User: The MutS surface here, from an unclassified Candidatus Omnitrophota, has an exposed tyrosine on a helix, with lysines and an arginine close by. What does a 71-residue minibinder need in order to sit against it? Here are the two chains I'm starting from.

Target, DNA mismatch repair protein MutS (possibly one domain of it): MNLKLDLHDIYSEGKQLEKALVDILSQAESKKAKMVEIIPGKGSGQLKKYVLRFLEKNYKGKYHRIEKDDKNWGRIFVHYRW
Starting binder: SMNKRILDEVEAGVTAAEAQPGISAAQAKKNDAMLMKVAHVMMSGEKNPEINKKAERLLDRLLDRKAKRNQ

Modelled complex:
């Protein structure tokens, strides 16, 4: 199964951003999802940077690989092997 | 602007934290609060490239400290 997190729906509070990321990644582990699609909102690409650094630094070793769509600050795909 | 003032305050706090040896529990709590403020600016739709670059630099510094403490 594949999961999706759309960050357009997140309020402008950093605590809600971190909680949303932790929650979707926890669901991926619990449900043994094959992939999580994370959709950053519009902007300067800052939110995409936040998500990538968060995954790299706080979830290292918890996923198989990260696929990035670099075109137009696109989506982030977190791939799992269970 | 409000976002610039937020980031200037965060920068002062991060700089002070970096001057301390190690990362205490009290300092880690302050760092998490600063990280939330940086995330708020990044979520606000700020269009000024100078402010966005500053947010990115502060994000890197704060996430590095968070990762370092968790290790």
């Amino acid at each position: 199964m594949n999961l999706k997190l759309d960050l357009h729906d997140i309020y402008s509070e950093g605590k809600q951003l971190e909680k949303a990321l932790v929650d979707i990644l926890s669901q991926a582990e619990s449900k043994k999802a094959k992939m999580v699609e994370i959709i950053p909102g519009k902007g300067s690409g800052q939110l995409k940077k936040y998500v990538l650094r968060f995954l790299e630094k706080n979830y290292k070793g918890k996923y198989h690989r990260i696929e990035k769509d670099d075109k137009n600050w696109g989506r982030i795909f977190v791939h799992y092997r269970w | 602007s409000m976002n610039k003032r937020i980031l200037d305050e965060v920068e002062a706090g991060v700089t002070a934290a970096e001057a301390q040896p190690g990362i205490s529990a009290a300092q880690a709590k302050k760092n998490d609060a600063m990280l939330m403020k940086v995330a708020h600016v990044m979520m606000s739709g700020e269009k000024n490239p100078e402010i966005n670059k500053k947010a990115e630099r502060l994000l890197d510094r704060l996430l590095d400290r968070k990762a370092k403490r968790n290790q």

Advisor: The tyrosine is Tyr50 of the target, and binder helices 2 and 3 lie over it. From helix 2, Ala39 and Met42 touch Tyr50, Met36 reaches Gly14 and Lys15, and Met43 meets Tyr11 and Ser12. From helix 3, Leu59 covers Tyr50, while Glu56, Asp60, Asp64 and Lys66 form salt bridges with the target's Lys49, Arg53, Lys57 and Glu18. Nobody has measured binding here: both the structures and the effects I describe are outputs of a structure prediction model.

User: Start with helix 2. What does the mutation Leu35Val do in the first trial?

Advisor: Predicted affinity is much lower, so the starting design remains the parent. Leu35 only grazes the target's Tyr50, and with Val35 the model finds no reliable placement for the binder. Valine is smaller, but so slight a contact doesn't explain so large an effect. Leu35 may matter more inside the binder than at the interface, though that is an inference.

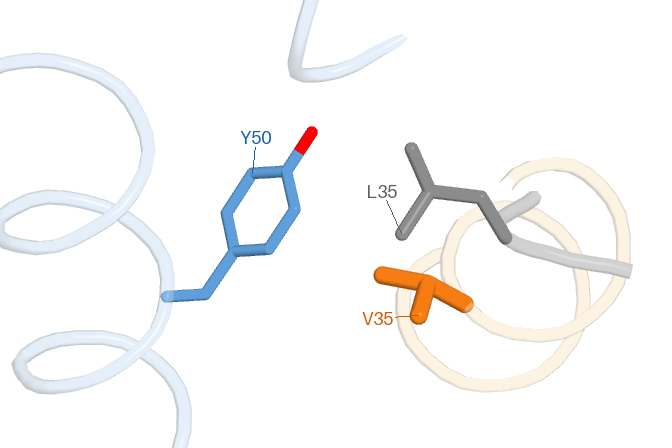
Close-up of Leu35Val, with the old side chain in gray, the new one in orange and the target's Tyr50 in blue. Each close-up shows one of several predicted models, with close polar atoms joined by dashes; some don't hold up in repeat predictions, and the text doesn't count them.

User: Now helix 3, with three changes together: Glu56Asp + Asp60Phe + Asp64Thr. How does that trial fare?

Advisor: The calculation strongly disfavors it, and the parent stays. In the parent, Glu56 hydrogen-bonds to Gln46 and pairs with Lys49, Asp60 pairs with Arg53, and Asp64 pairs with Lys57. The variant has no dependable pose. A likely reason is that Phe60 and Thr64 remove two negative charges facing a basic stretch of the target. Asp56 keeps its charge on a shorter side chain, and its share of the loss can't be separated.

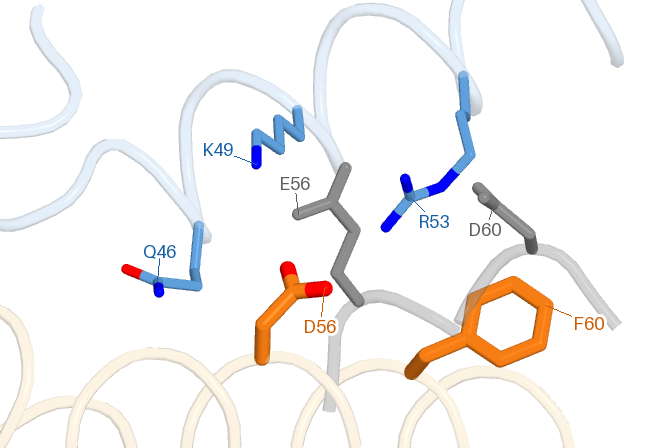
Close-up of Glu56Asp and Asp60Phe, with the target's Gln46, Lys49 and Arg53.

User: The next trial spans both helices: Met36Asn + Leu63Ile + Asp64Glu. What happens?

Advisor: Predicted affinity is lower, and the parent is kept. Met36 lies against the target's Gly14 and Lys15, Leu63 against Arg53 and Lys57, and Asp64 pairs with Lys57. None of these contacts can be confirmed in the variant, whose placement is uncertain. Asn36 is smaller and more polar than methionine, which may weaken that edge, but Ile63 and Glu64 are gentler swaps and the trial doesn't say which mutation matters.

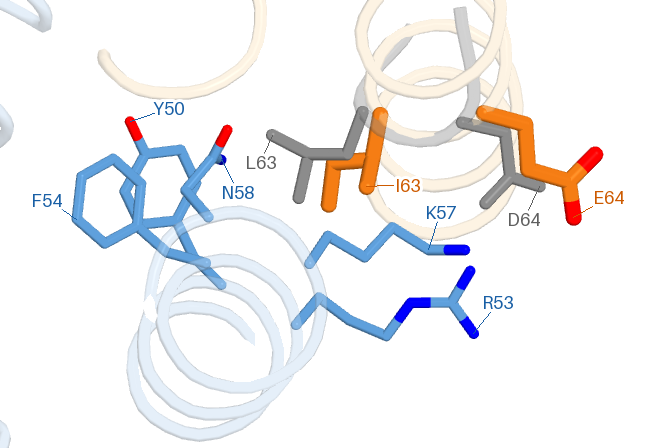
Close-up of Leu63Ile and Asp64Glu, the variant laid onto the earlier design's pose, with the target's Tyr50, Arg53, Phe54, Lys57 and Asn58.

User: Leu59 on helix 3 rests on Tyr50. What about Leu59Trp, an aromatic facing an aromatic?

Advisor: It is predicted to be severely damaging, so Leu59 stays in the parent. The leucine's contact with Tyr50 gives way to a variant the model can't place with confidence. Tryptophan is much larger, and the likeliest reading is that there isn't room for it between the helix and the target.

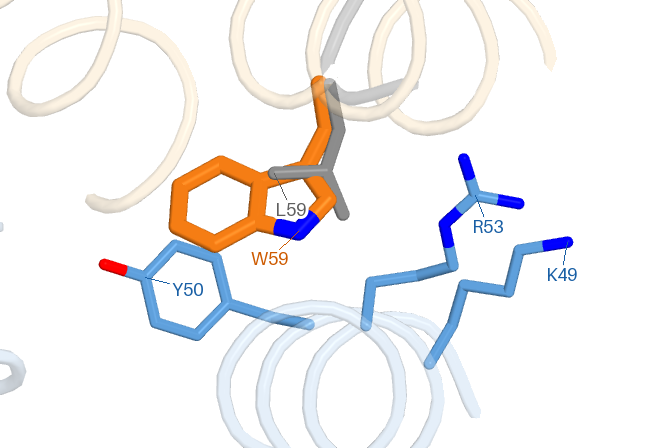
Close-up of Leu59Trp, the variant laid onto the earlier design's pose, with the target's Lys49, Tyr50 and Arg53.

User: And Asn52Arg, near the start of helix 3?

Advisor: Predicted affinity is lower, and the parent doesn't change. Asn52 touches the target's Gln46, a neutral polar residue. Arg52 is longer and positively charged, with no confident placement to show a new partner. Its bulk or its charge may be at fault; the contacts don't decide between them.

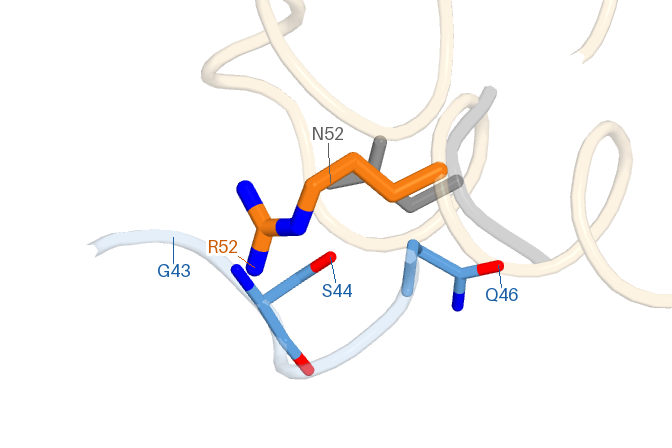
Close-up of Asn52Arg, the variant laid onto the earlier design's pose, with the target's Gly43, Ser44 and Gln46.

User: Ser24 sits in the loop just before helix 2. What does Ser24Thr do?

Advisor: It is predicted to be advantageous, and the design carrying Thr24 becomes the parent. Neither serine nor threonine has a lasting contact with the target, so the interface offers no explanation. An effect on the binder's own loop is possible, but nothing here shows it.

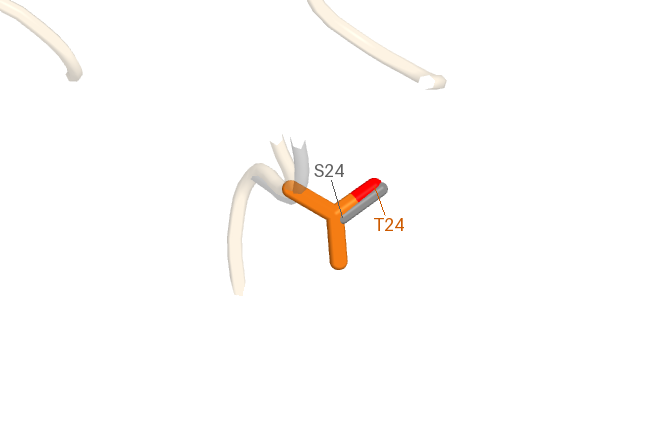
Close-up of Ser24Thr, the old binder laid onto the new pose, with no target residue close enough to be drawn.

User: With Thr24 in place, the next trial returns to helix 3 with Glu56Thr alone. What is the effect?

Advisor: Predicted affinity is far lower, and Glu56 stays. In this parent its side chain forms salt bridges with the target's Lys49 and Arg53, and its backbone hydrogen-bonds to Arg53. With Thr56 the model loses its confident pose. Threonine is uncharged and shorter, so it can't replace those salt bridges. Because this mutation stands alone, the loss belongs to position 56.

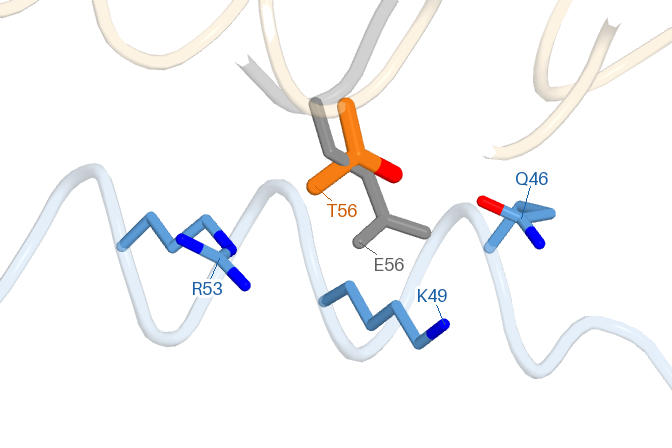
Close-up of Glu56Thr, with the target's Gln46, Lys49 and Arg53.

User: Ala39 is a small residue on helix 2, facing Tyr50. What does Ala39Phe do?

Advisor: The calculation disfavors it, and the parent keeps Ala39. Yet Phe39 touches more of the target than alanine does: Glu13, Gly14, Leu17 and Leu47 as well as Tyr50. Meanwhile Met42 loses Tyr50, Glu56 loses its salt bridge with Arg53, and Met36 trades Gln16 for Lys15. The large ring probably gains its contacts at its neighbors' expense.

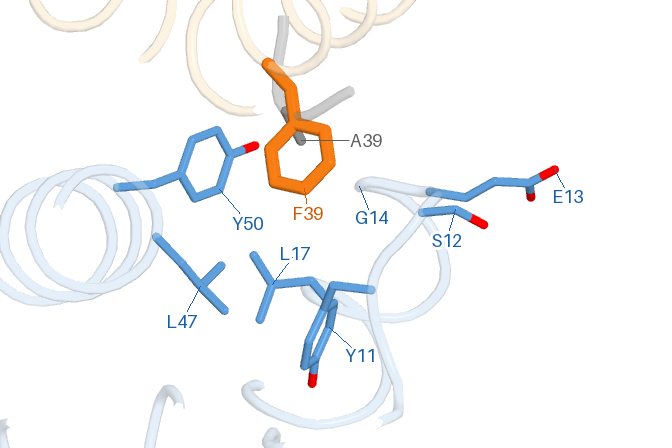
Close-up of Ala39Phe, with the target's Tyr11, Ser12, Glu13, Gly14, Leu17, Leu47 and Tyr50.

User: One helical turn earlier is Met36, which now lies against the target's Gln16. How does Met36Glu compare?

Advisor: It is favored, and the design with Thr24 and Glu36 becomes the parent. Glu36 keeps the contact with Gln16, and its side chain adds hydrogen bonds to the backbone of the target's Leu17 and Glu18. Ala39 also gains Leu17, and Glu56 gains a hydrogen bond to Gln46. The likely advantage is polarity: glutamate can hydrogen-bond to exposed backbone in a way methionine can't.

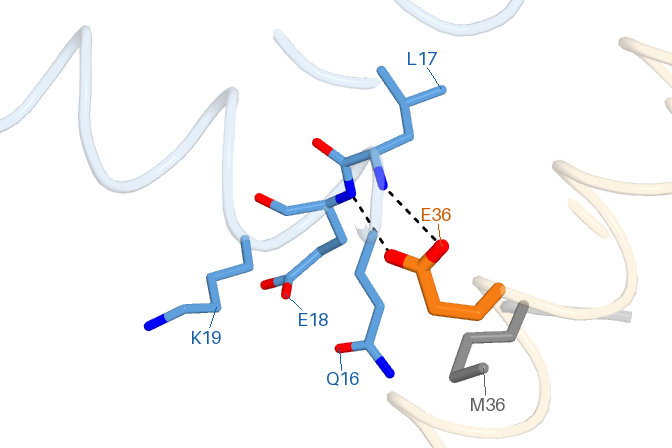
Close-up of Met36Glu, with the target's Gln16, Leu17, Glu18 and Lys19.

User: Does Glu36 alter the answer for Ala39Phe when it is tried alone again?

Advisor: Predicted affinity is now much lower than the parent's, so Ala39 remains. Phe39 reaches Gly14, Leu17, Leu47 and Tyr50 on the target, but Met42 again loses Tyr50, and both Asn52 and Glu56 lose Gln46. As before, the added bulk seems to disturb the residues around it.

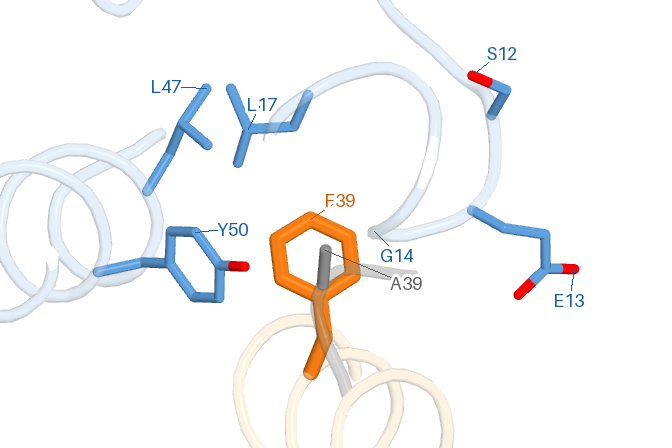
Close-up of Ala39Phe, with the target's Ser12, Glu13, Gly14, Leu17, Leu47 and Tyr50.

User: The next trial makes three swaps: Glu36Leu + Met42Ser + Lys66Asn. What is predicted?

Advisor: Severe damage, and the parent stands. The parent has Glu36 bonded to the backbone of Leu17 and Glu18, Met42 against Gln46 and Tyr50, and Lys66 paired with Glu18. The variant can't be placed reliably. Each swap gives up something plain, namely polarity at 36, greasy bulk at 42 and positive charge at 66, but their shares can't be told apart.

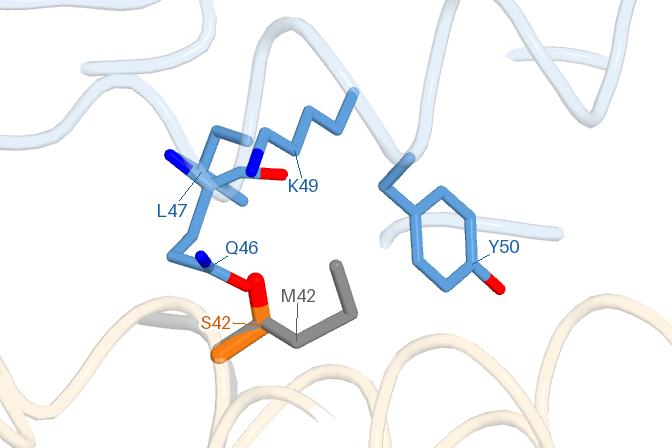
Close-up of Met42Ser, the variant laid onto the earlier design's pose, with the target's Gln46, Leu47, Lys49 and Tyr50.

User: What about Ala39Met + Glu56Trp + Leu63Gln?

Advisor: It is strongly disfavored, and nothing is carried forward. Ala39 touches Leu17 and Tyr50, Glu56 pairs with Lys49 and Arg53, and Leu63 covers Arg53, Phe54 and Lys57. All of that becomes uncertain in the variant. Losing the charge at 56 is a probable contributor, since Glu56Thr alone is also damaging; the parts played by Met39 and Gln63 remain unknown.

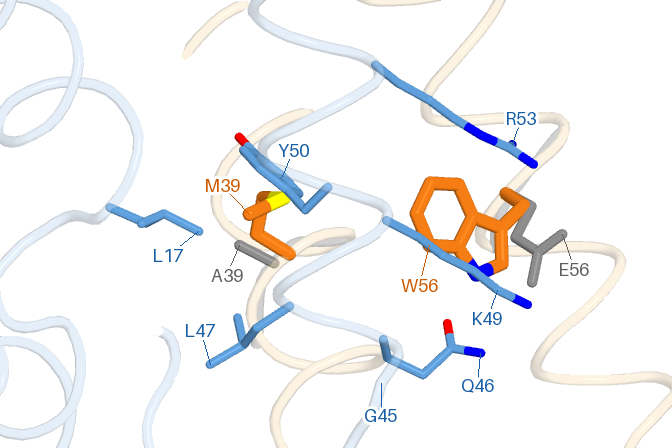
Close-up of Glu56Trp and Ala39Met, the variant laid onto the earlier design's pose, with the target's Leu17, Gly45, Gln46, Leu47, Lys49, Tyr50 and Arg53.

User: And Asp32Ser + Glu56Gln + Leu63Met? Asp32 sits near the target's Glu18, like charge beside like.

Advisor: Predicted affinity is far lower, and the parent holds. Ser32 removes the clash of charges, but Gln56 keeps only a faint contact with Gln46 and loses its salt bridges. Met63 touches Tyr50 and Arg53 but no longer Phe54 or Lys57. The whole binder shifts, and Ala39 and Met42 both leave Tyr50. Glutamine is close to glutamate in size but uncharged, so the lost charge probably contributes.

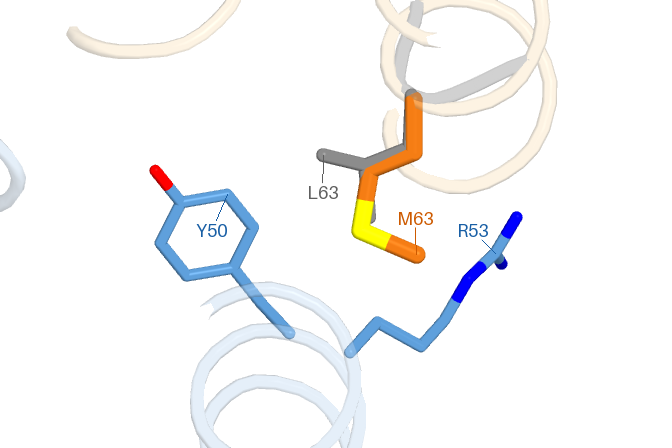
Close-up of Leu63Met, the old binder laid onto the new pose, with the target's Tyr50 and Arg53.

User: The next trial puts Phe39 in company: Ala25Glu + Asn31Asp + Ala39Phe, all on helix 2. What happens?

Advisor: Predicted affinity is much higher, and all three mutations enter the parent. Phe39 meets Glu13, Gly14, Leu17 and Tyr50, and this time Met42 keeps Tyr50. Glu36 moves from Gln16 to Glu13 and Gly14, with a side-chain hydrogen bond to Gly14's backbone, and Asp32 is no longer close to Glu18. Asn52 does lose Gln46. Glu25 and Asp31 have no steady target contact, so how they might help is unclear. Since Phe39 alone is disfavored twice, the gain belongs to the combination.

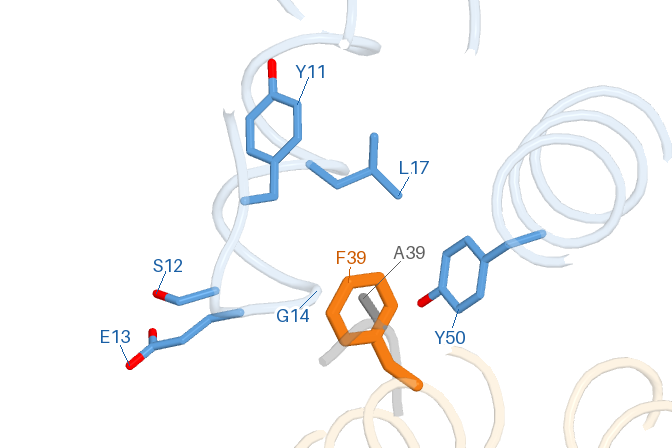
Close-up of Ala39Phe, with the target's Tyr11, Ser12, Glu13, Gly14, Leu17 and Tyr50.

User: From this parent, what does Glu36Gly + Phe39Tyr + Glu56Lys do?

Advisor: It is predicted to be highly damaging, and the parent is unchanged. Glu36 is bonded to the backbone of Gly14 and Lys15, Phe39 fills its contacts around Tyr50, and Glu56 pairs with Lys49. The variant has no trustworthy pose. Lys56 would set a positive charge near the target's Lys49, a likely source of repulsion. Gly36 also has no side chain to bond with, and the effect of Tyr39 can't be isolated.

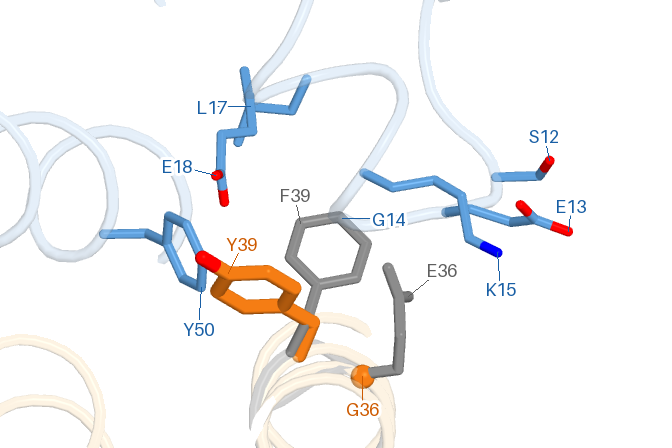
Close-up of Phe39Tyr and Glu36Gly, the variant laid onto the earlier design's pose, with the target's Ser12, Glu13, Gly14, Lys15, Leu17, Glu18 and Tyr50.

User: And Leu35Phe + Glu36Gln + Glu56Val?

Advisor: Predicted affinity drops steeply, and the parent is retained. Leu35 only skims Tyr50, while Glu36 and Glu56 hold the same partners as in the previous trial. The model can't settle the variant. Val56 has no charge to offer Lys49, a probable part of the loss, but Phe35 and Gln36 change at the same time.

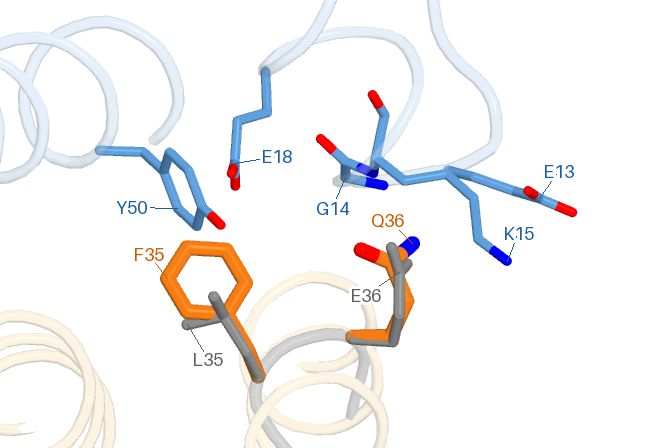
Close-up of Glu36Gln and Leu35Phe, the variant laid onto the earlier design's pose, with the target's Glu13, Gly14, Lys15, Glu18 and Tyr50.

User: So which design comes out best overall?

Advisor: The one with Ser24Thr, Ala25Glu, Asn31Asp, Met36Glu and Ala39Phe. Its predicted affinity is far higher than the starting design's, and its modelled interface is confident.

Best design: SMNKRILDEVEAGVTAAEAQPGITEAQAKKDDAMLEKVFHVMMSGEKNPEINKKAERLLDRLLDRKAKRNQ

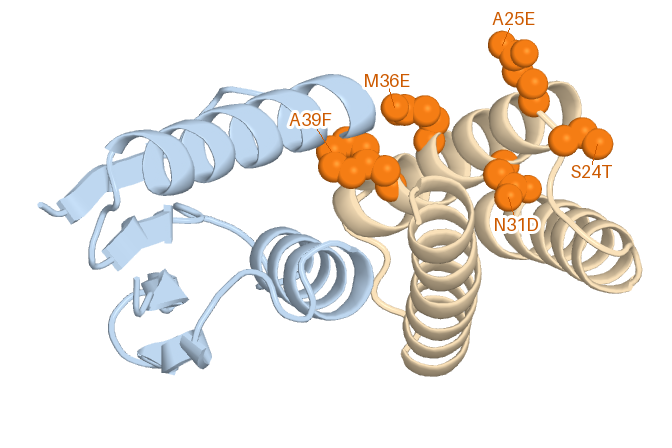
The whole final complex, with the target in pale blue, the binder in pale orange and the side chains that differ from the start as orange spheres.

User: What, then, does this target want from a binder?

Advisor: The predictions favor a greasy center with charges matched around it. At the center is the target's Tyr50, covered by Phe39, Met42 and Leu59. Leucine is preferred at 59, where tryptophan alone is badly disfavored. Phenylalanine at 39 is favored only alongside Glu25 and Asp31, so a large ring there needs the right surroundings.

Around Lys49, Arg53 and Lys57, the predictions favor negative side chains: Glu56, Asp60 and Asp64. Position 56 has the firmest support, because threonine alone is severely damaging and every other replacement appears in a trial that fares far worse. The evidence at 60 and 64 comes only from combined mutations. Leu63 lies along the same stretch, and its replacements, too, are tested only in company.

At the other edge, glutamate at 36 suits the exposed backbone near Gly14 and Lys15, and it beats methionine when changed alone. Lys66 offers the opposite charge to the target's Glu18, though its only test is a shared one.

What the calculation advises against is removing the charge at 56, forcing bulk in at 59, placing arginine at 52, or trimming Leu35, even though that residue hardly meets the target. Ser24Thr is a reminder that a favored mutation may have no visible contact to explain it.